# Minibinder substitutions against an Actinoplanes helix-turn-helix protein

Target, a helix-turn-helix protein from Actinoplanes (possibly one domain of it): MITQRPAYDYAALGVAISKARRAAELTVEALGERSGVSRRHLIDIEQGNKKVSAGLLYAIAAGLGIDGGDLFREGYPDSARDS

Starting minibinder, 94 residues: SDAAREVLRRFLTEKGYPPAAVDELVEEYGFMVEDVLDVLTNPGASEGIRRIAREGLRFEFQLALEDAGYPSDASAEAARELAAYVEEVARELQ

This is the structural model for those sequences.
Amino acid sequence: MITQRPAYDYAALGVAISKARRAAELTVEALGERSGVSRRHLIDIEQGNKKVSAGLLYAIAAGLGIDGGDLFREGYPDSARDS
Amino acid sequence: SDAAREVLRRFLTEKGYPPAAVDELVEEYGFMVEDVLDVLTNPGASEGIRRIAREGLRFEFQLALEDAGYPSDASAEAARELAAYVEEVARELQ
Repeated sequence: MITQRPAYDYAALGVAISKARRAAELTVEALGERSGVSRRHLIDIEQGNKKVSAGLLYAIAAGLGIDGGDLFREGYPDSARDS
Repeated sequence: SDAAREVLRRFLTEKGYPPAAVDELVEEYGFMVEDVLDVLTNPGASEGIRRIAREGLRFEFQLALEDAGYPSDASAEAARELAAYVEEVARELQ
């Protein structure tokens, strides 16, 4: 996570969250109700404008009904992780 | 927010961290506390969601302290204590 890896890509994470939310046919408000994260905060996250802690990332994944590790990997720089 | 940064600053200061270290940790990692406080003060957040957020803070803050050079056992203890403290603060803000 921290030492020898490139910086975590919060913009890629935001894109992944937006894509998953739309695939689940959820509004930002609905995801907010499910995840405990405010609508405004989610907008900022989806736009790549804020860092996202692990606590929030896993809460959002729970709200989306997807695996938190899979979501985390969307912002993780590529090394040999591809599907 | 300023409130989340103050929570972290107070916690680290009371744990005895030097002022320069407190300044750096708050600047680098205050967002972790802010994120979790937002979830824990949201009355719509389920107990499962609250648990997920608190455990995420504990896990990530331990790694942050280890990255900053602190011993793993002390870092794990401090992270557990911070998570508990943040949850108590959230309850008081309700």

The site spans target helix residues, including Ser35, His41 and Ala54 to Ala59, and loops around Gly36 and Ser53. From binder helix 2, Phe31, Met32 and Asp35 gather around target Ser53, while Asp38 hydrogen-bonds to target His41. Binder Asn42 reaches target Gly36 from a loop, and helix 3 adds Ile49, Ile52 and Glu60.

All structures and binding outcomes here are computed, and none is measured. Each trial applies substitutions to the incumbent, the best design so far, and is compared with it.

## Trial 1: F31P/A53E

F31P/A53E is predicted to bind much more weakly, and the starting design remains the incumbent. Binder Phe31 lies against target Lys51, Val52 and Ser53, while binder Ala53 only grazes target Gly55. The variant has no reliable placement. Proline removes an aromatic surface and may distort helix 2, though the new glutamate could also contribute.

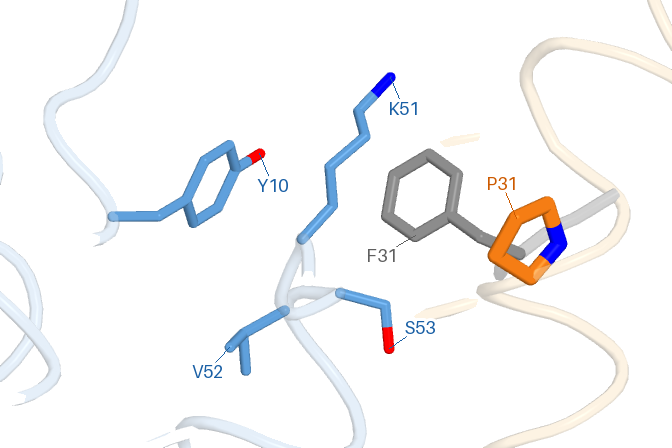
F31P overlaid on the earlier pose near target Lys51, Val52 and Ser53, with the old side chain gray, the new one orange and target residues blue. In every panel, a dashed line is a polar contact in that particular model; a bond that most other predictions lack is treated as absent in the text.

## Trial 2: F31P/D38E/R91D

With F31P/D38E/R91D, predicted affinity decreases sharply, so the incumbent stays. No convincing complex emerges. Besides losing the Phe31 ring, the binder lengthens the acid that hydrogen-bonds to target His41. Binder Arg91 has no lasting contact to lose. Proline, shared with trial 1, is a plausible cause.

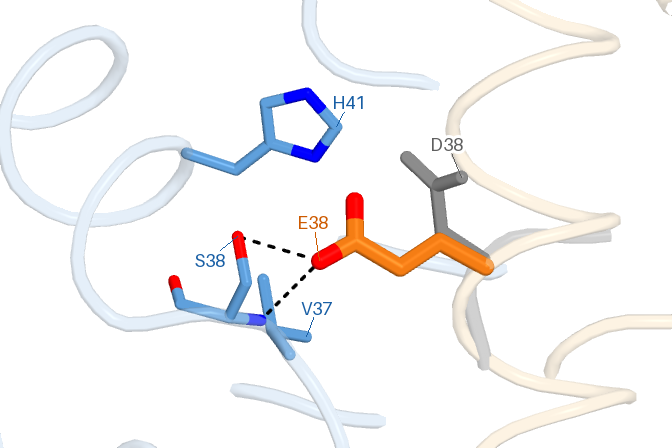
D38E beside target Val37, Ser38 and His41.

## Trial 3: A4G/D38H/A83V

A4G/D38H/A83V is expected to be a stronger binder and becomes the incumbent. Where binder Asp38 makes a hydrogen bond to target His41, the new histidine rests against target Val37, Ser38 and His41 and hydrogen-bonds to the Ser38 backbone. An imidazole offers both a flat face and polar atoms, which may suit this partly polar patch. Binder positions 4 and 83 make no steady contact before or after, so D38H is the likeliest contributor, although it is not isolated.

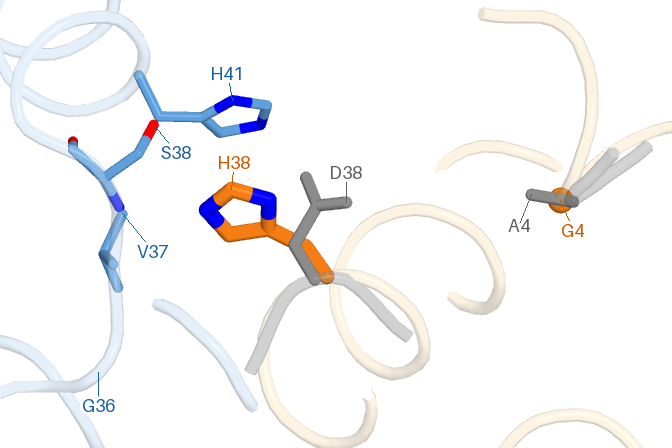
D38H and A4G, with target Gly36, Val37, Ser38 and His41.

## Trial 4: M32I/H38F/I49W

M32I/H38F/I49W is expected to be a far weaker binder and is discarded. In the incumbent, Met32 touches target Ser53 and Ile49 sits against target Ser35 and Ala59. The variant cannot be placed with confidence. Phenylalanine lacks the hydrogen-bonding nitrogens of binder His38, and tryptophan may be too bulky at position 49.

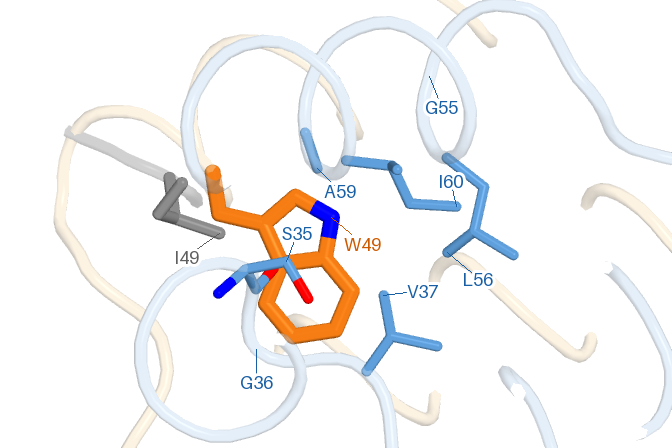
I49W overlaid on the earlier pose near target Ser35, Leu56 and Ala59.

## Trial 5: A3E/F31Y/E55N

For A3E/F31Y/E55N, predicted affinity increases greatly, making this the new incumbent. Binder Tyr31 keeps the aromatic contact with target Lys51 and Ser53, though not with Val52, and binder Asp35 gains a salt bridge to target Lys50. Binder positions 3 and 55 stay out of steady contact. A ring with a polar tip may suit this loop, but no new hydrogen bond from the tyrosine appears, and the gain belongs to the three substitutions together.

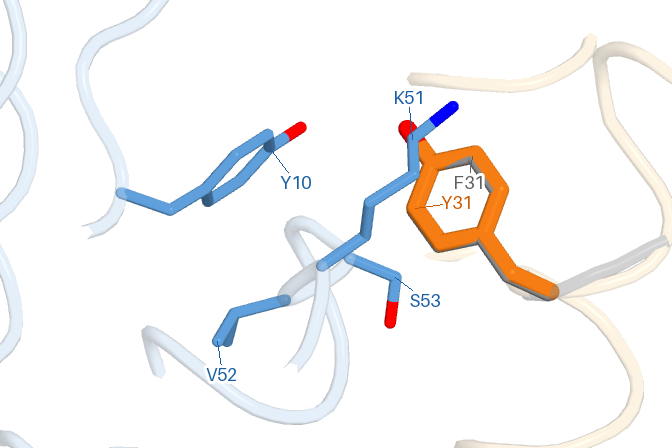
F31Y beside target Tyr10, Lys51, Val52 and Ser53.

## Trial 6: D35F/H38D/Y85M

D35F/H38D/Y85M is predicted to bind far more weakly and is not kept. Binder Asp35 hydrogen-bonds to both the side chain and backbone of target Ser53, touches Leu56 and pairs with Lys50. Phenylalanine cannot supply those polar interactions, and the variant has no dependable pose. Binder Tyr85 makes no steady contact, and aspartate at 38 is compatible with the starting interface, so suspicion falls mainly on D35F.

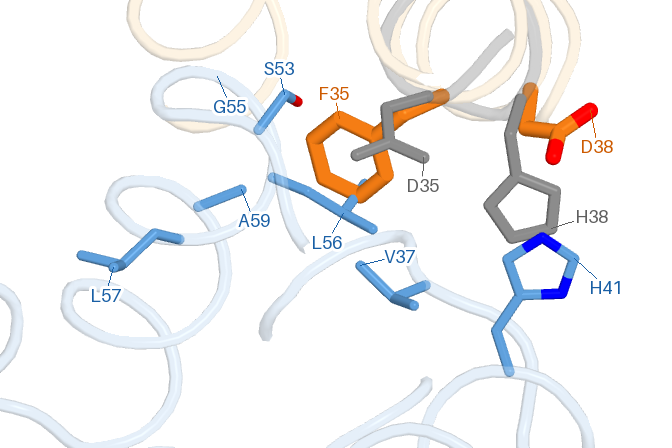
D35F and H38D overlaid on the earlier pose near target Val37, His41, Ser53 and Leu56.

## Trial 7: Y31P/D35H/I49V

Predicted affinity falls steeply with Y31P/D35H/I49V, leaving the incumbent in place. The binder gives up the ring against target Lys51, the carboxylate at target Ser53, and a methyl group from the side chain facing target Ser35 and Ala59. With no trustworthy complex, these effects cannot be separated.

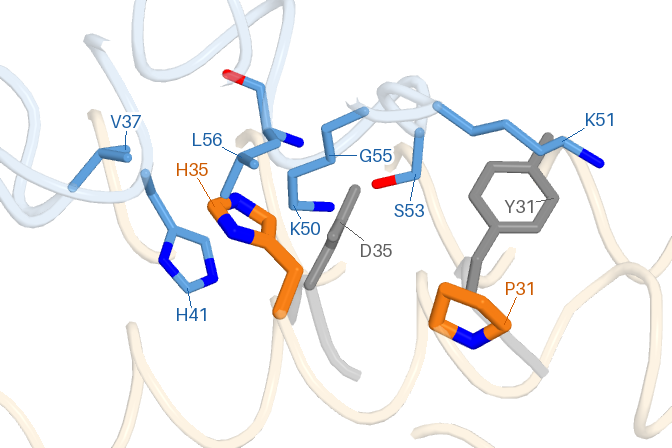
D35H and Y31P overlaid on the earlier pose near target Lys50, Lys51, Ser53 and Leu56.

## Trial 8: D35R/L57W

D35R/L57W is expected to be a much weaker binder and is set aside. Arginine replaces binder Asp35, a short hydrogen-bond acceptor, with a long positive side chain that target Lys50 could repel. Binder Leu57 only brushes target Gly55, but tryptophan might crowd it. No clear binding mode is found.

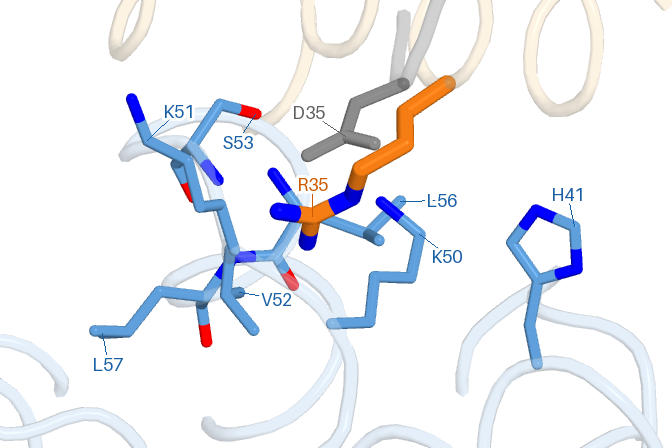
D35R overlaid on the earlier pose near target Lys50, Ser53 and Leu56.

## Trial 9: I52E/E60Y/D67N

With I52E/E60Y/D67N, binding is predicted to be far weaker, and the incumbent holds. Binder Ile52 leans on target Tyr58, and binder Glu60 lies along target Ser53 and Ala54, hydrogen-bonding to the Ala54 backbone. The variant's position is uncertain, perhaps because a greasy contact becomes charged while a carboxylate becomes a ring. Binder Asp67 only skims target Arg5.

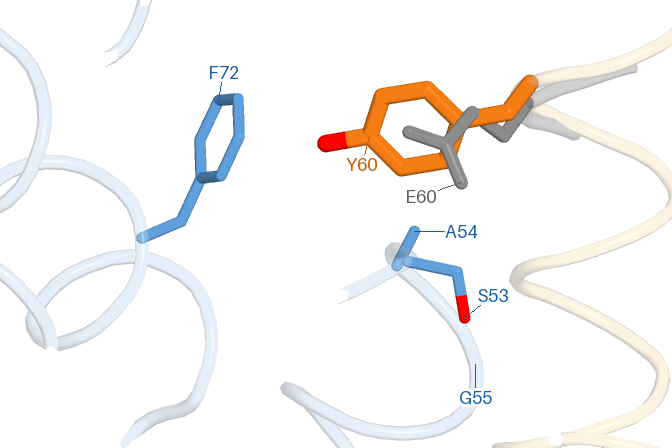
E60Y overlaid on the earlier pose near target Ser53, Ala54 and Gly55.

## Trial 10: D35Y/I52W/E60F

D35Y/I52W/E60F is predicted to bind much more weakly and is dropped. Aromatic rings replace both binder acids that hydrogen-bond to target Ser53 and Ala54, as well as the isoleucine against target Tyr58. No credible pose results, suggesting that hydrophobic bulk does not make up for those polar contacts.

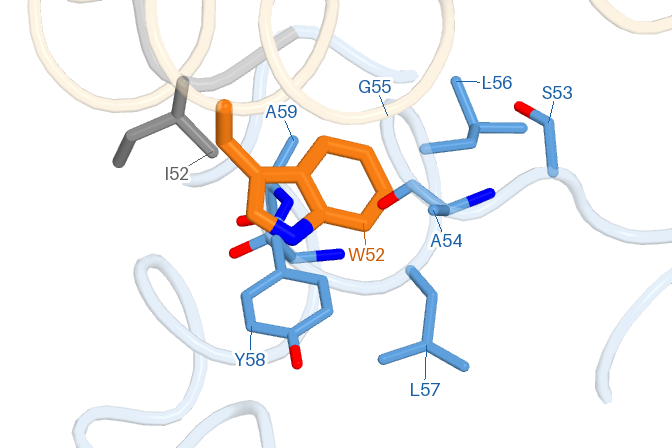
I52W overlaid on the earlier pose near target Gly55, Tyr58 and Ala59.

## Trial 11: Y31P/H38D

Y31P/H38D brings a large decrease in predicted affinity, so the incumbent is unchanged. The binder loses its rings against target Lys51 and against target Val37, Ser38 and His41, and has no reliable placement. Since the starting design docks with Asp38, proline again looks like the more disruptive change.

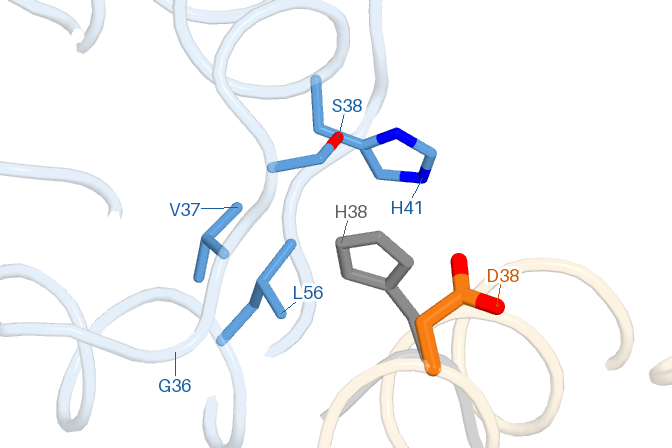
H38D overlaid on the earlier pose near target Val37, Ser38 and His41.

## Trial 12: H38K/I52V

H38K/I52V is expected to be a far weaker binder and is not carried forward. Binder Val52 still meets target Tyr58, but Lys38 holds none of the histidine's contacts with target Val37, Ser38 and His41. The salt bridge from binder Asp35 to target Lys50 also disappears. A long, flexible lysine seems poorly suited to this patch, although the smaller valine may add to the loss.

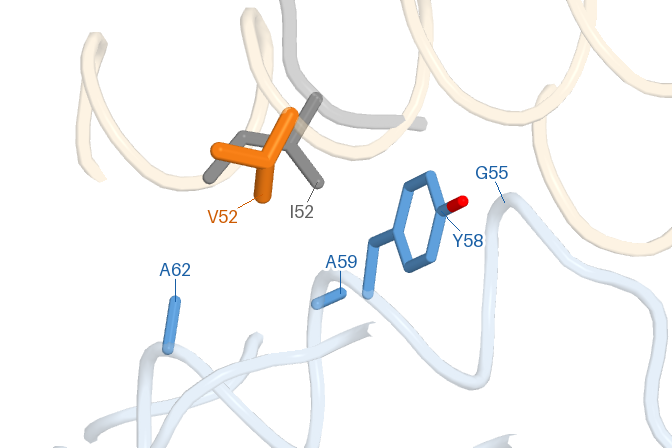
I52V beside target Tyr58, Ala59 and Ala62.

## Trial 13: M32L/D67S

For M32L/D67S, predicted affinity decreases greatly, and the incumbent stands. Binder Leu32 touches target Ser53 as methionine does, and binder position 67 trades a faint contact with target Arg5 for one with Ile2. Elsewhere, binder Asp35 loses its salt bridge to target Lys50, and binder Glu60 no longer rests on target Ser53. Branched leucine may shift the fit, but the contacts do not fully explain so large a drop.

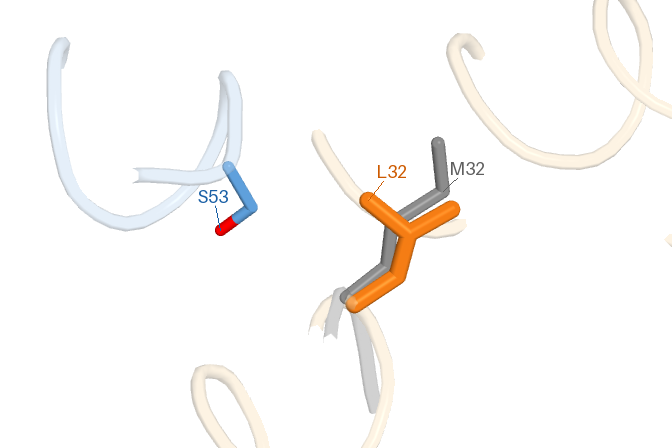
M32L beside target Ser53.

## Trial 14: V36A/E88A

V36A/E88A is predicted to bind more tightly and takes over as the incumbent. Binder Val36 barely reaches target Gly55, and alanine there makes no steady contact. Binder position 88 makes none in either form. The contacts do not explain the gain, though alanine's preference for helices could help.

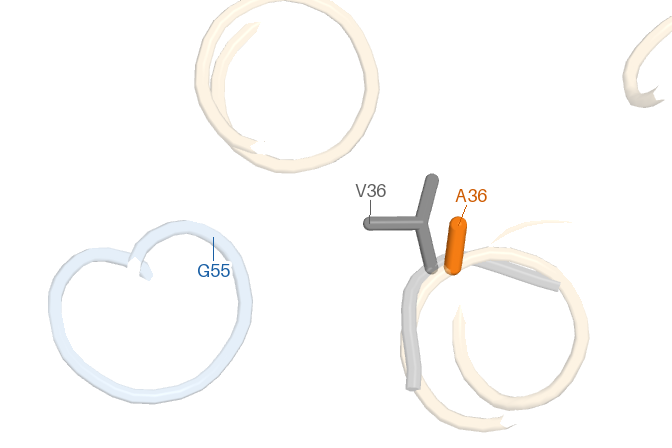
V36A beside target Gly55.

## Trial 15: Y31P/V39L/N42D

Y31P/V39L/N42D is expected to be a much weaker binder and is discarded. Binder Tyr31, which in this incumbent covers target Lys51, Val52 and Ser53, again becomes proline. Binder Val39, lightly touching target Gly36 and Leu56, grows larger, and Asn42 loses the amide that probably donates its hydrogen bond to the target Gly36 backbone. Any of these could explain why no convincing complex forms.

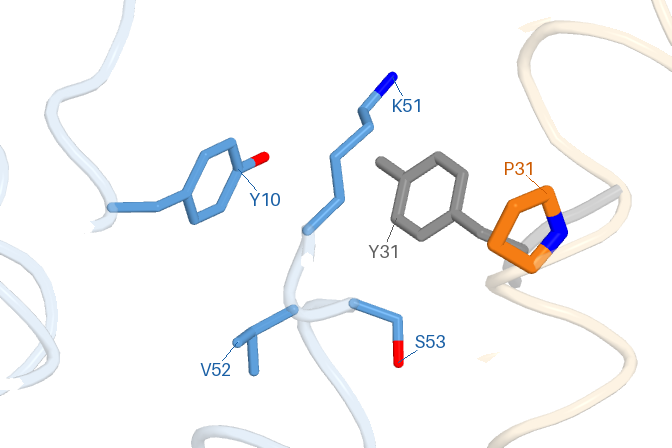
Y31P overlaid on the earlier pose near target Lys51, Val52 and Ser53.

## Trial 16: V39Y/A45F/I52V

Predicted affinity drops sharply with V39Y/A45F/I52V, and the incumbent is retained. Binder Val39 and Ala45 both just reach target Gly36, so large rings may collide with that loop. I52V also trims the side chain against target Tyr58 and Ala59. The variant has no dependable pose to confirm either idea.

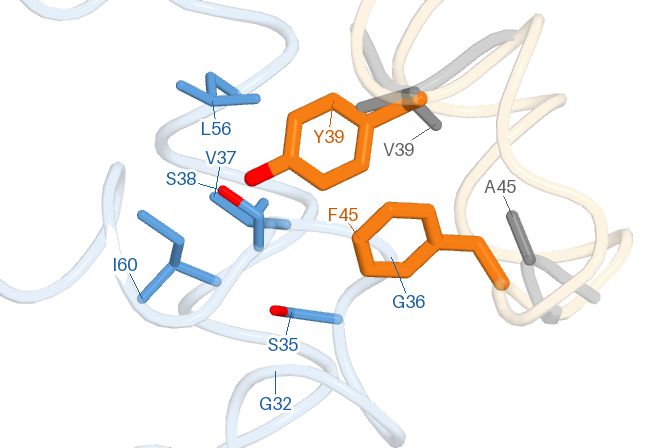
V39Y and A45F overlaid on the earlier pose near target Ser35, Gly36, Val37 and Leu56.

## The best design

The best design comes from trial 14 and carries A3E/A4G/F31Y/V36A/D38H/E55N/A83V/E88A. It is predicted to bind far more tightly than the starting design, with a confidently modelled interface.

Final sequence: SDEGREVLRRFLTEKGYPPAAVDELVEEYGYMVEDALHVLTNPGASEGIRRIARNGLRFEFQLALEDAGYPSDASAEAARELVAYVEAVARELQ

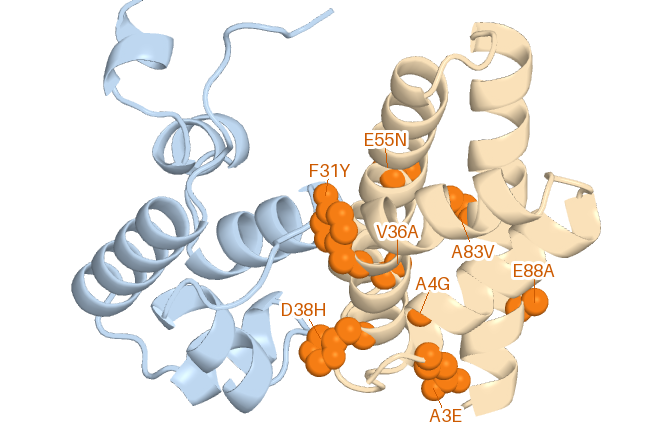
The whole final complex, with the target pale blue, the binder pale orange and side chains that differ from the start as orange spheres.

## What this target wants

Around target Ser53, the predictions favor an aromatic ring at binder position 31, tyrosine in the best design, with Asp35 hydrogen-bonding to Ser53 and Glu60 to the Ala54 backbone. The salt bridge to target Lys50 is absent from the best design, so it appears dispensable.

Along target Gly36 to His41, they favor binder His38, which both packs and hydrogen-bonds, and Asn42 for the Gly36 backbone. Binder Ile49 and Ile52 supply medium-sized hydrophobic side chains against target Ser35, Tyr58 and Ala59.

The predictions argue against proline at binder position 31, replacing either acid at 35 or 60, lysine at 38, and large rings at 39, 45, 49 or 52. Even modest swaps of binder Met32 or Ile52 appear only in variants with weaker predicted binding. Every trial combines substitutions, so these preferences for single positions remain inferences.